The surface we are concerned with belongs to the divalent-cation tolerance protein CutA from a Planctomycetales bacterium. It is a patch of helices and adjoining loops, where leucines lie among glutamines and a few charged side chains. The binder covering it was a nanobody.

Here is the target: MTEFIELTTTTASEQEARELAQLLVDQRLAACVHISGPIRSIYRWQGELCDAVEFHCSIKSLAAHAAQLMQLIRQAHSYDTPQIIVIPVTDCDPSYAQWWREQVAPDDSR

And here is the starting nanobody: QVQLVESGGGLVQAGGSLRLSCAASGSFKRILAMGWYRQAPGKERELVAAILVDGFKIYADSVKGRFTISRDNAKNTVYLQMNSLKPEDTAVYYCNFYGRFKEGGRTYIQEYWGKGTPVTVSS

Predicted structure:
């Protein structure tokens, strides 16, 4: 298992992405959240082809926090079925990794 | 709209205990996180403890094993039990709350802060 993850989600507006990012960083559940956009999302939902403008959040955290991140994002998110994907980080710069560890709460879930 | 009312601070000798409480009132759709931050003179405000919507608890390393966060959902109240207090725990402690709201067809997250309650730990 890798120590670090990138978790991604999309939001309907930049303001929603910024509000989510602030929550996650303030709770020490993310070291950093990159917000990019606008992006164009094309997908099928309930039988219809959708073409939407969204904002992409790239959330840097620990694998140990993945469950808490997914649950909090699901509860905070404006969508009923938000896109939430966890990507393991297989390697990263040692200095950046040290800073990353300092920004997130250590895992002590029990 | 949302008001946070803190209580329980004060002066205590090292090794002693205090229990902070913070009650949230007002209109909100969902509480996402409740917690405590502290700020000592000349220091940045730091997270002490938080409890998330699903009950997951987060603690700063400096307080693990000594402080316990809990909540009463029926009263929208968060508590911080502070045991084995040290002089370095001296700070103003702030209650913090994140809520999810809907207004005008839009969903947003709003944070709220209490006024702070001073805690002084004497040696």
């Amino acid at each position: 298992m890798t120590e670090f993850i990138e978790l991604t989600t999309t939001t309907a507006s930049e303001q929603e992405a910024r509000e989510l990012a602030q929550l996650l960083v303030d709770q020490r559940l993310a070291a950093c959240v990159h917000i990019s956009g606008p992006i164009r999302s094309i997908y099928r939902w309930q039988g219809e082809l959708c073409d939407a403008v969204e904002f992409h959040c790239s959330i840097k955290s620990l694998a140990a926090h993945a469950a808490q991140l997914m649950q909090l994002i699901r509860q905070a998110h404006s969508y009923d079925t938000p896109q939430i994907i966890v990507i393991p980080v297989t390697d990263c710069d040692p200095s950046y990794a040290q800073w990353w560890r300092e920004q997130v709460a250590p895992d002590d879930s029990r | 709209q949302v008001q946070l009312v803190e209580s329980g601070g004060g002066l205590v000798q090292a090794g002693g205990s205090l229990r902070l409480s913070c009650a949230a009132s007002g209109s909100f759709k969902r509480i996402l996180a409740m917690g405590w931050y502290r700020q000592a003179p000349g220091k940045e405000r730091e997270l002490v403890a938080a409890i998330l919507v699903d009950g997951f608890k987060i603690y700063a390393d400096s307080v693990k094993g000594r402080f316990t966060i809990s909540r009463d959902n029926a009263k929208n109240t968060v508590y911080l039990q502070m045991n084995s207090l040290k002089p370095e725990d001296t700070a103003v402690y702030y209650c913090n709350f994140y809520g999810r709201f809907k207004e005008g067809g839009r969903t947003y997250i709003q944070e709220y802060w209490g006024k702070g309650t001073p805690v002084t730990v004497s040696s």

Numbering runs sequentially along each chain, not by an antibody scheme. Every structure and outcome you will meet was predicted by computer, and none was measured in an assay.

At the start, the binder's CDR1 lay between target Gln27 and Gln75, its CDR2 reached target Gln68 and Gln71, and its CDR3 spanned target Glu19, Asp26 and Ser78. Each trial made one change to the best design so far.

In the first trial, the Ile109→Glu change in CDR3 was predicted to hurt binding badly. The isoleucine had rested against target Glu19 and hydrogen-bonded to it through its backbone. With glutamate, the binder could not be placed reliably, perhaps because one negative charge now faced another.

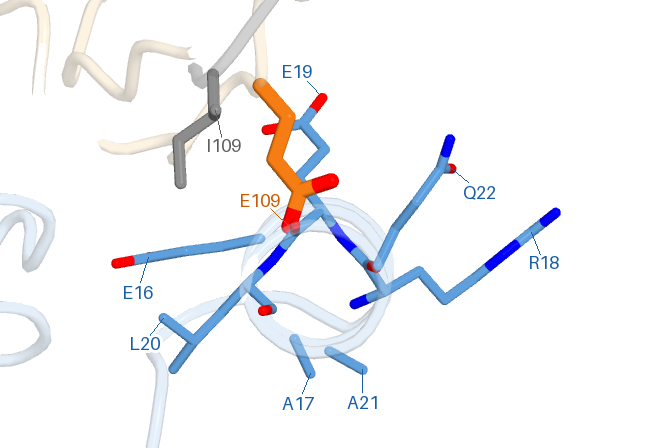
Ile109→Glu laid onto the earlier pose near target Glu19 and Leu20, with the old side chain gray, the new one orange and target residues blue. The close-ups each come from a single predicted structure, whose polar contacts are dashed; some don't hold up in repeat predictions, and the text doesn't count them.

Next came Ala33→Gly in CDR1, and the predicted hold on the target was far looser. Alanine had touched target Gln27, whereas the glycine variant had no convincing pose. Removing the methyl group may have cost both a snug contact and some backbone stiffness.

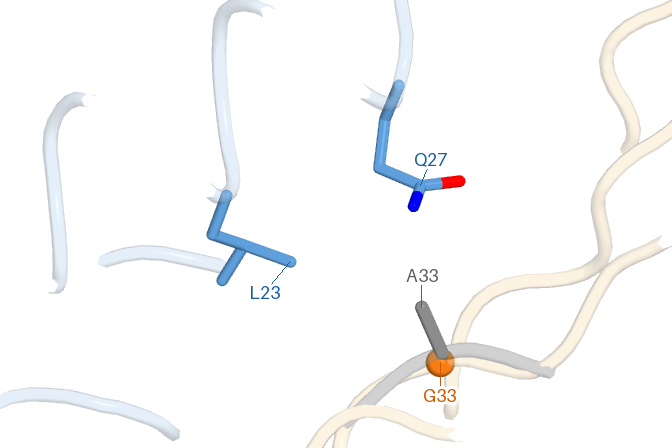
Ala33→Gly laid onto the earlier pose, beside target Leu23 and Gln27.

With Ile109→His, the binder was predicted to bind much less tightly. The contacts with target Glu19 again gave way to an uncertain placement. Histidine is not acidic, so repulsion cannot easily explain both results at this position. Isoleucine's branched, nonpolar shape probably mattered too.

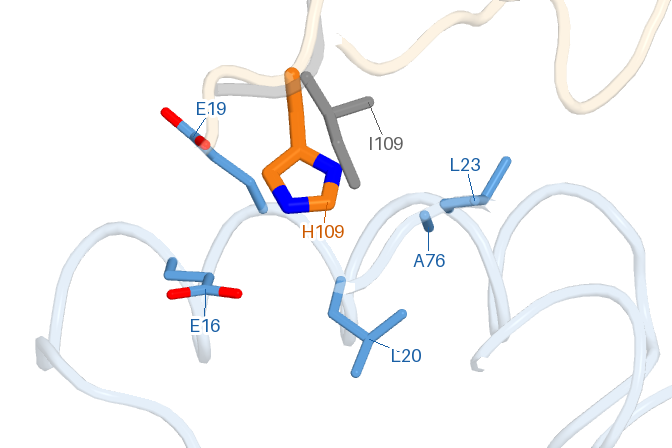
Ile109→His laid onto the earlier pose, among target Glu19, Leu20 and Leu23.

Over in CDR2, the Asp54→Thr change was predicted to help binding. Aspartate had leaned on target Gln71, and threonine kept that contact while adding a hydrogen bond to target Gln68. A neutral hydroxyl plausibly suited these amides. Elsewhere, binder Leu52 met target Gln27, binder Phe56 met target His65, and binder Tyr98 gained a hydrogen bond to target Gln22. Thr54 was carried forward.

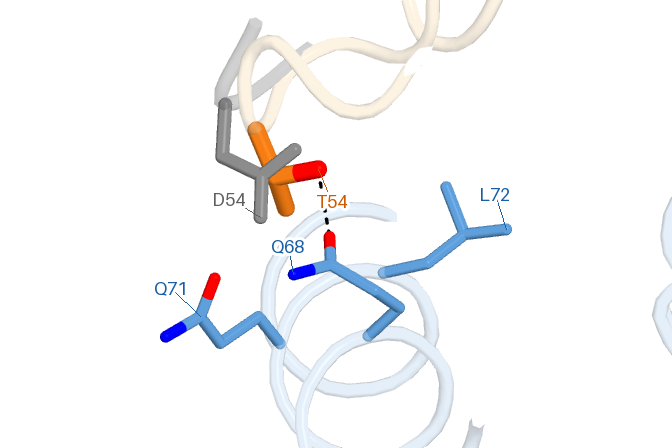
Asp54→Thr beside target Gln68, Gln71 and Leu72.

The next change was Tyr98→Val in CDR3, and the modelled hold was much looser. Tyrosine had lain against target Leu23 and Asp26 and hydrogen-bonded to Gln22 and Asp26. Valine, shorter and without a hydroxyl, only grazed Leu23. Binder Leu32, Ala33 and Ile109 also lost contacts, suggesting that the ring helped seat its neighbours.

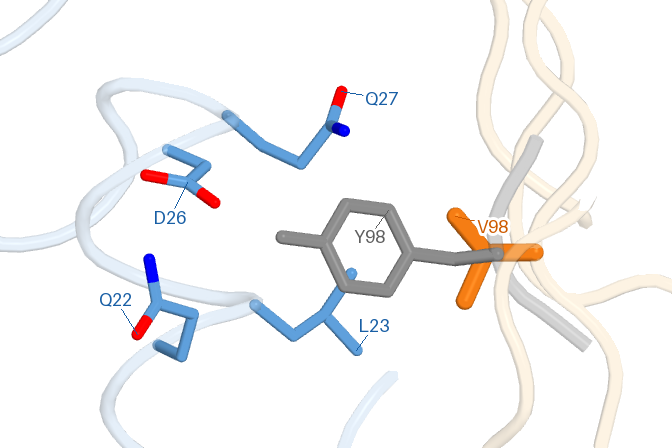
Tyr98→Val facing target Gln22, Leu23, Asp26 and Gln27.

With Arg100→Phe, also in CDR3, computed binding was far weaker. Arginine had touched target Ala76 and hydrogen-bonded to the backbone of target His77, where a helix ends. The variant had no dependable pose. Helix ends like this expose carbonyl oxygens, and phenylalanine's inability to donate a hydrogen bond is a likely explanation.

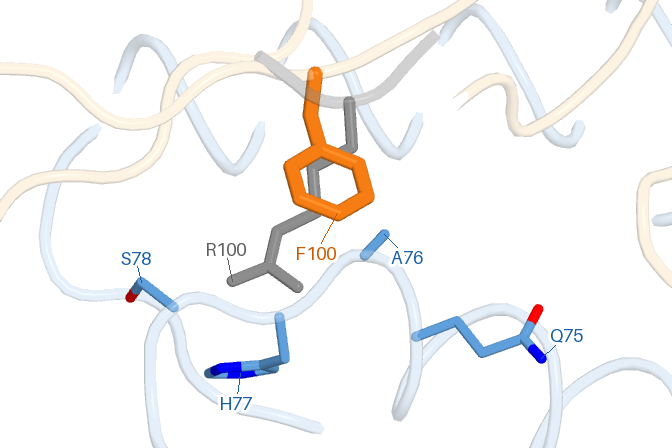
Arg100→Phe next to target Gln75, Ala76, His77 and Ser78.

Further along CDR3, the Thr107→Val change was predicted to hurt binding severely. Threonine had sat against target Ser78. Valine turned up on a different patch, touching target Glu48 and Cys50 and pairing its backbone with those of Leu49 and Asp51. The binder had moved, and the local contacts do not explain why so small a swap would move it.

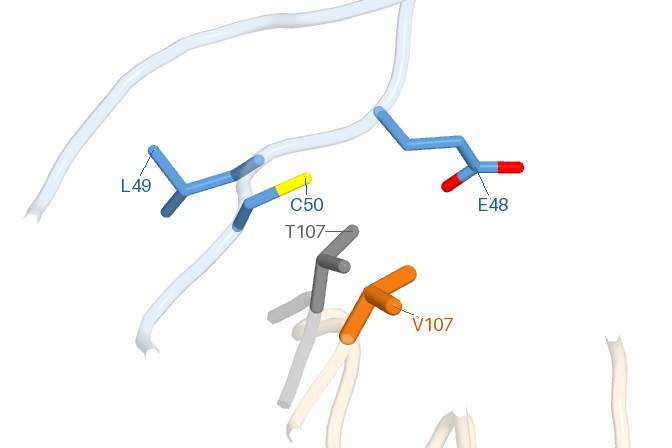
Thr107→Val near target Glu48, Leu49 and Cys50, with the old binder laid onto the new pose.

Then came Arg100→Lys, and the predicted hold was tighter. Lysine preserved arginine's contact with target Ala76 and its hydrogen bond to the His77 backbone, and it also bonded to the backbone of target Gln75. Its compact positive tip may have fitted better among the carbonyls at the helix end. Lys100 joined Thr54 in the best design so far.

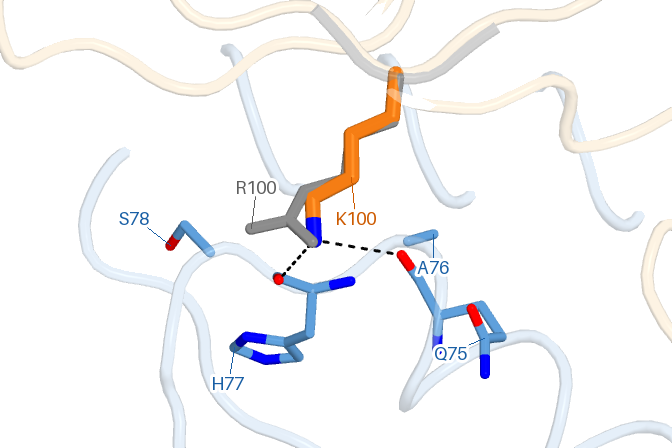
Arg100→Lys next to target Gln75, Ala76, His77 and Ser78.

With Tyr98→Ser, the binder was expected to bind far less tightly. Serine scarcely reached target Leu23 and made none of tyrosine's hydrogen bonds to target Gln22 and Asp26. Binder Glu111 lost its bond to Gln22 as well. A hydroxyl was apparently of little use without the ring to carry it across the gap.

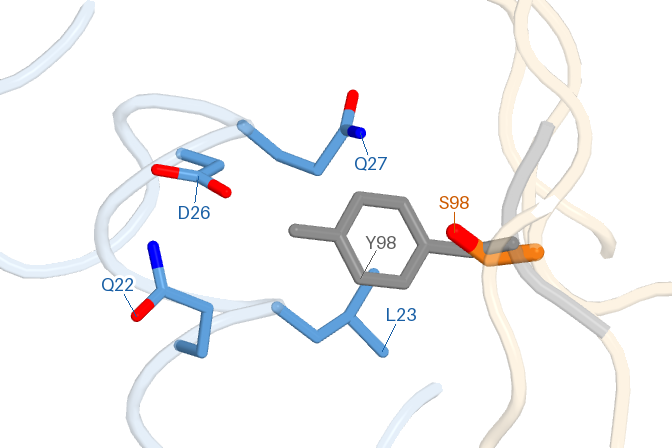
Tyr98→Ser facing target Gln22, Leu23, Asp26 and Gln27.

The Thr54→Gly change was neutral for predicted binding. Glycine gave up the hydrogen bond to target Gln68 and only brushed Gln71, while binder Ile58 picked up a contact with target Leu29. Notice that this makes the hydrogen bond a doubtful explanation for threonine's earlier gain. Removing aspartate may have mattered more. Threonine stayed.

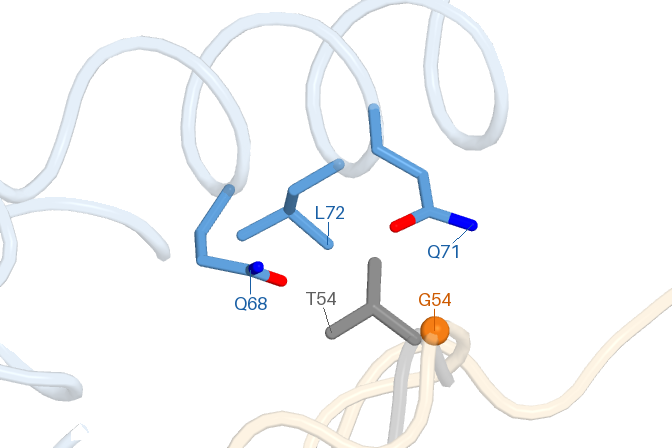
Thr54→Gly beside target Gln68, Gln71 and Leu72.

Staying in CDR2, the next change was Ile58→Asp, and the computed hold was tighter. Isoleucine had rested on target Gln27, while aspartate formed a salt bridge with Arg28 in the adjoining target loop. That charge pairing probably drove the gain, though binder Phe56 also reached target Ala105, and binder Leu32 slipped off target Leu23. Asp58 was carried forward.

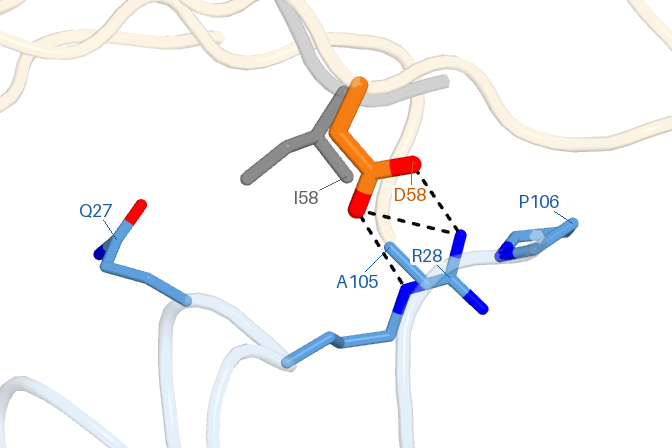
Ile58→Asp with target Gln27, Arg28, Ala105 and Pro106.

With Thr54→Ser, the binder was predicted to bind about as tightly. Threonine by now nestled against target Gln68, Gln71 and Leu72. Serine kept the Gln68 hydrogen bond and the Gln71 contact, while neighbouring binder residues lost some contacts and gained others. The methyl group seemed dispensable, but the best design so far stood.

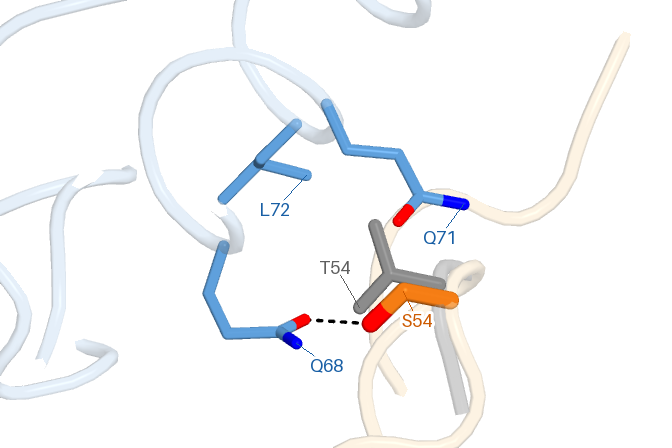
Thr54→Ser beside target Gln68, Gln71 and Leu72.

The Thr107→Val change, now made alongside Lys100 and Asp58, was neutral for modelled binding. Valine sat against target Ser78 just as threonine had, and it was not kept. Its earlier loss therefore probably reflected the surrounding design or an unsettled pose more than any need for threonine's hydroxyl.

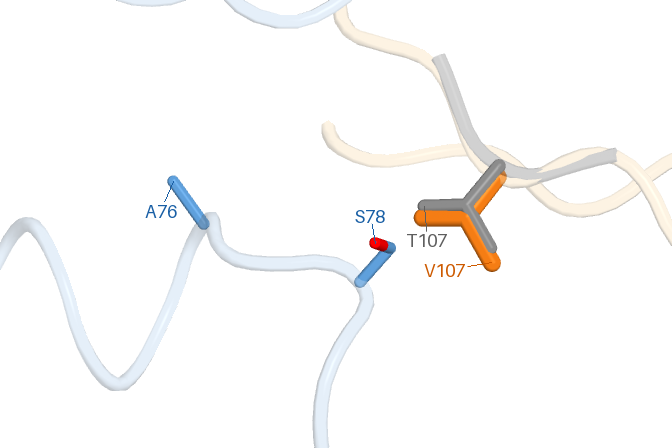
Thr107→Val near target Ala76 and Ser78.

Next was Glu111→Lys in CDR3, and the predicted hold was neither tighter nor looser. Glutamate had sat close to the like charge of target Asp26, and lysine turned that into a salt bridge. However, binder Tyr98 lost its hydrogen bond to target Gln22, so the effects may have cancelled. Glutamate remained.

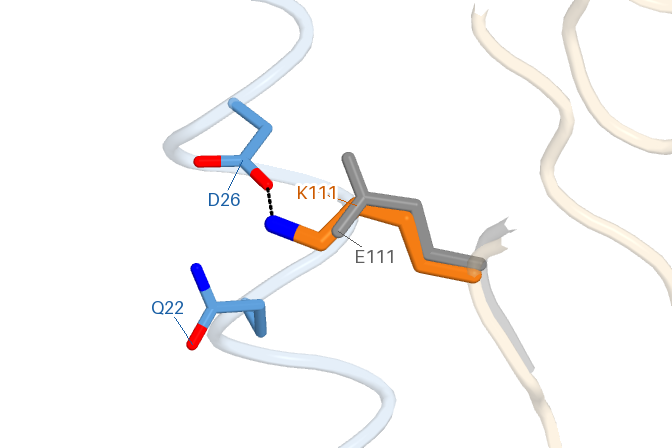
Glu111→Lys opposite target Gln22 and Asp26.

With Tyr108→Trp in CDR3, computed binding was about as tight as before. Either ring only skimmed target Glu19, so the extra aromatic surface presumably found nothing to cover. Tyrosine was retained.

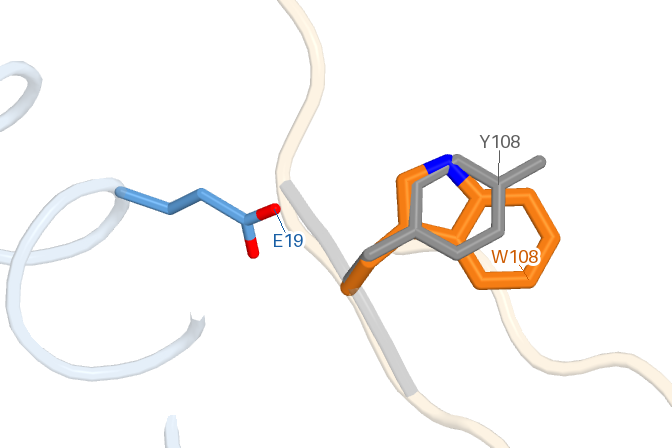
Tyr108→Trp near target Glu19.

The Ile109→His change, repeated on the best design so far, was again predicted to hurt binding badly. Isoleucine had been touching target Glu19 and Leu20, with its backbone bonded to Glu19, and histidine left the placement uncertain. The gains elsewhere had apparently not made this position more forgiving.

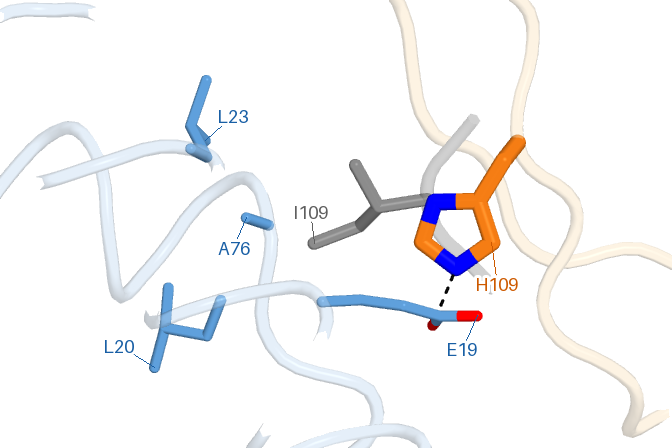
Ile109→His among target Glu19, Leu20 and Leu23.

Back in CDR1, the change was Leu32→Ser, and the modelled hold was far looser. Leucine had lain against target Gln75 and Ala76, and with serine no trustworthy pose emerged. A small polar side chain probably could not cover that stretch of helix.

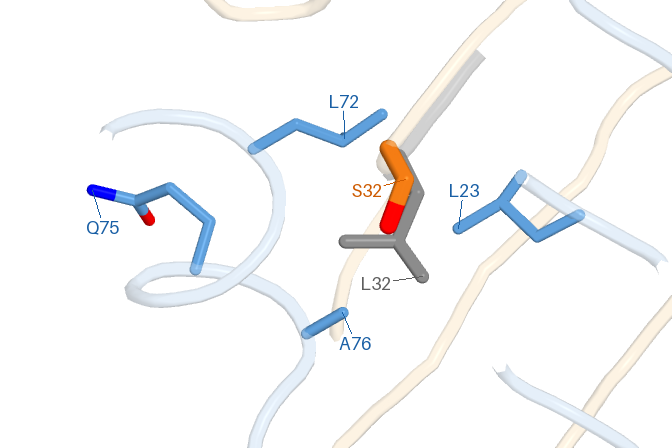
Leu32→Ser laid onto the earlier pose, among target Leu23, Leu72, Gln75 and Ala76.

With Leu32→Asp, the binder was predicted to bind much less tightly. Leucine's contacts with target Gln75 and Ala76 again gave way to an unresolved pose. Aspartate is closer to leucine in shape than serine is, so together the results suggest that this spot needed nonpolar bulk.

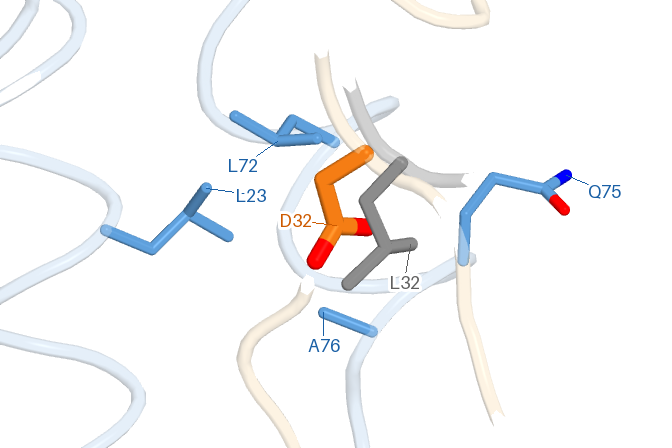
Leu32→Asp laid onto the earlier pose, among target Leu23, Leu72, Gln75 and Ala76.

The Tyr108→Arg change was neutral for predicted binding. Where tyrosine had hardly met the target, arginine lay along target Gln15 and Glu19 and formed a salt bridge with Glu19. Binder Ile109 also reached target Leu23. Perhaps a salt bridge at the rim gained little because water competes there. The change was not kept.

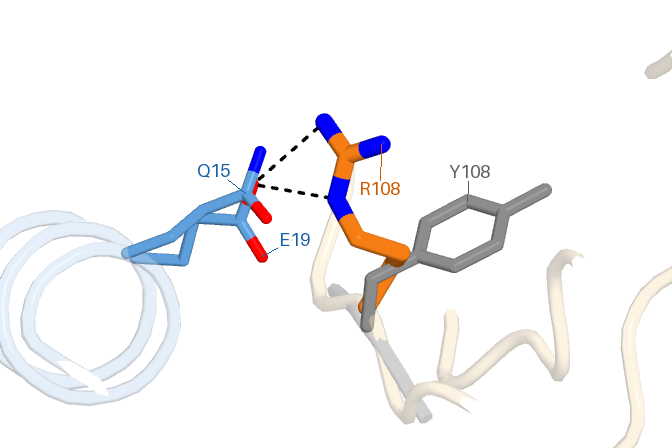
Tyr108→Arg near target Gln15 and Glu19.

That left the overall best design carrying Asp54→Thr, Ile58→Asp and Arg100→Lys. It had a confidently modelled interface and was predicted to bind far better than the starting nanobody.

Here is its sequence: QVQLVESGGGLVQAGGSLRLSCAASGSFKRILAMGWYRQAPGKERELVAAILVTGFKDYADSVKGRFTISRDNAKNTVYLQMNSLKPEDTAVYYCNFYGKFKEGGRTYIQEYWGKGTPVTVSS

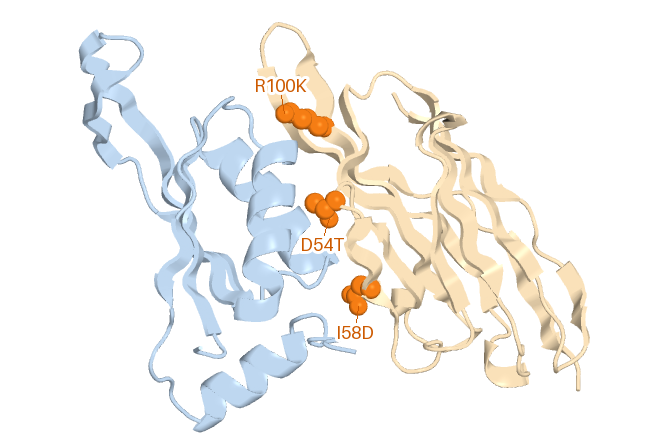
The whole final complex, with the target pale blue, the binder pale orange, and binder Thr54, Asp58 and Lys100 as orange spheres.

So what did this target want from a binder? The predictions favored a nonpolar footing, with binder Leu32 on target Gln75 and Ala76, binder Ala33 on target Gln27, and binder Ile109 on target Glu19 and Leu20. They also favored the long reach of binder Tyr98, which covered target Leu23 while bonding to Gln22 and Asp26. Around those, they preferred a lysine at binder position 100 for the backbone at the target's helix end, an aspartate at 58 for target Arg28, and a small uncharged residue at 54, where threonine, serine and glycine did about equally well.

They argued against polar replacements at binder positions 32 and 109, glycine at 33, short side chains at 98 and phenylalanine at 100. Valine at 107 was neutral at best, and new salt bridges from 108 and 111 brought no predicted gain. On this surface, the predictions favored keeping the nonpolar footing intact and judging each polar contact by where it sat.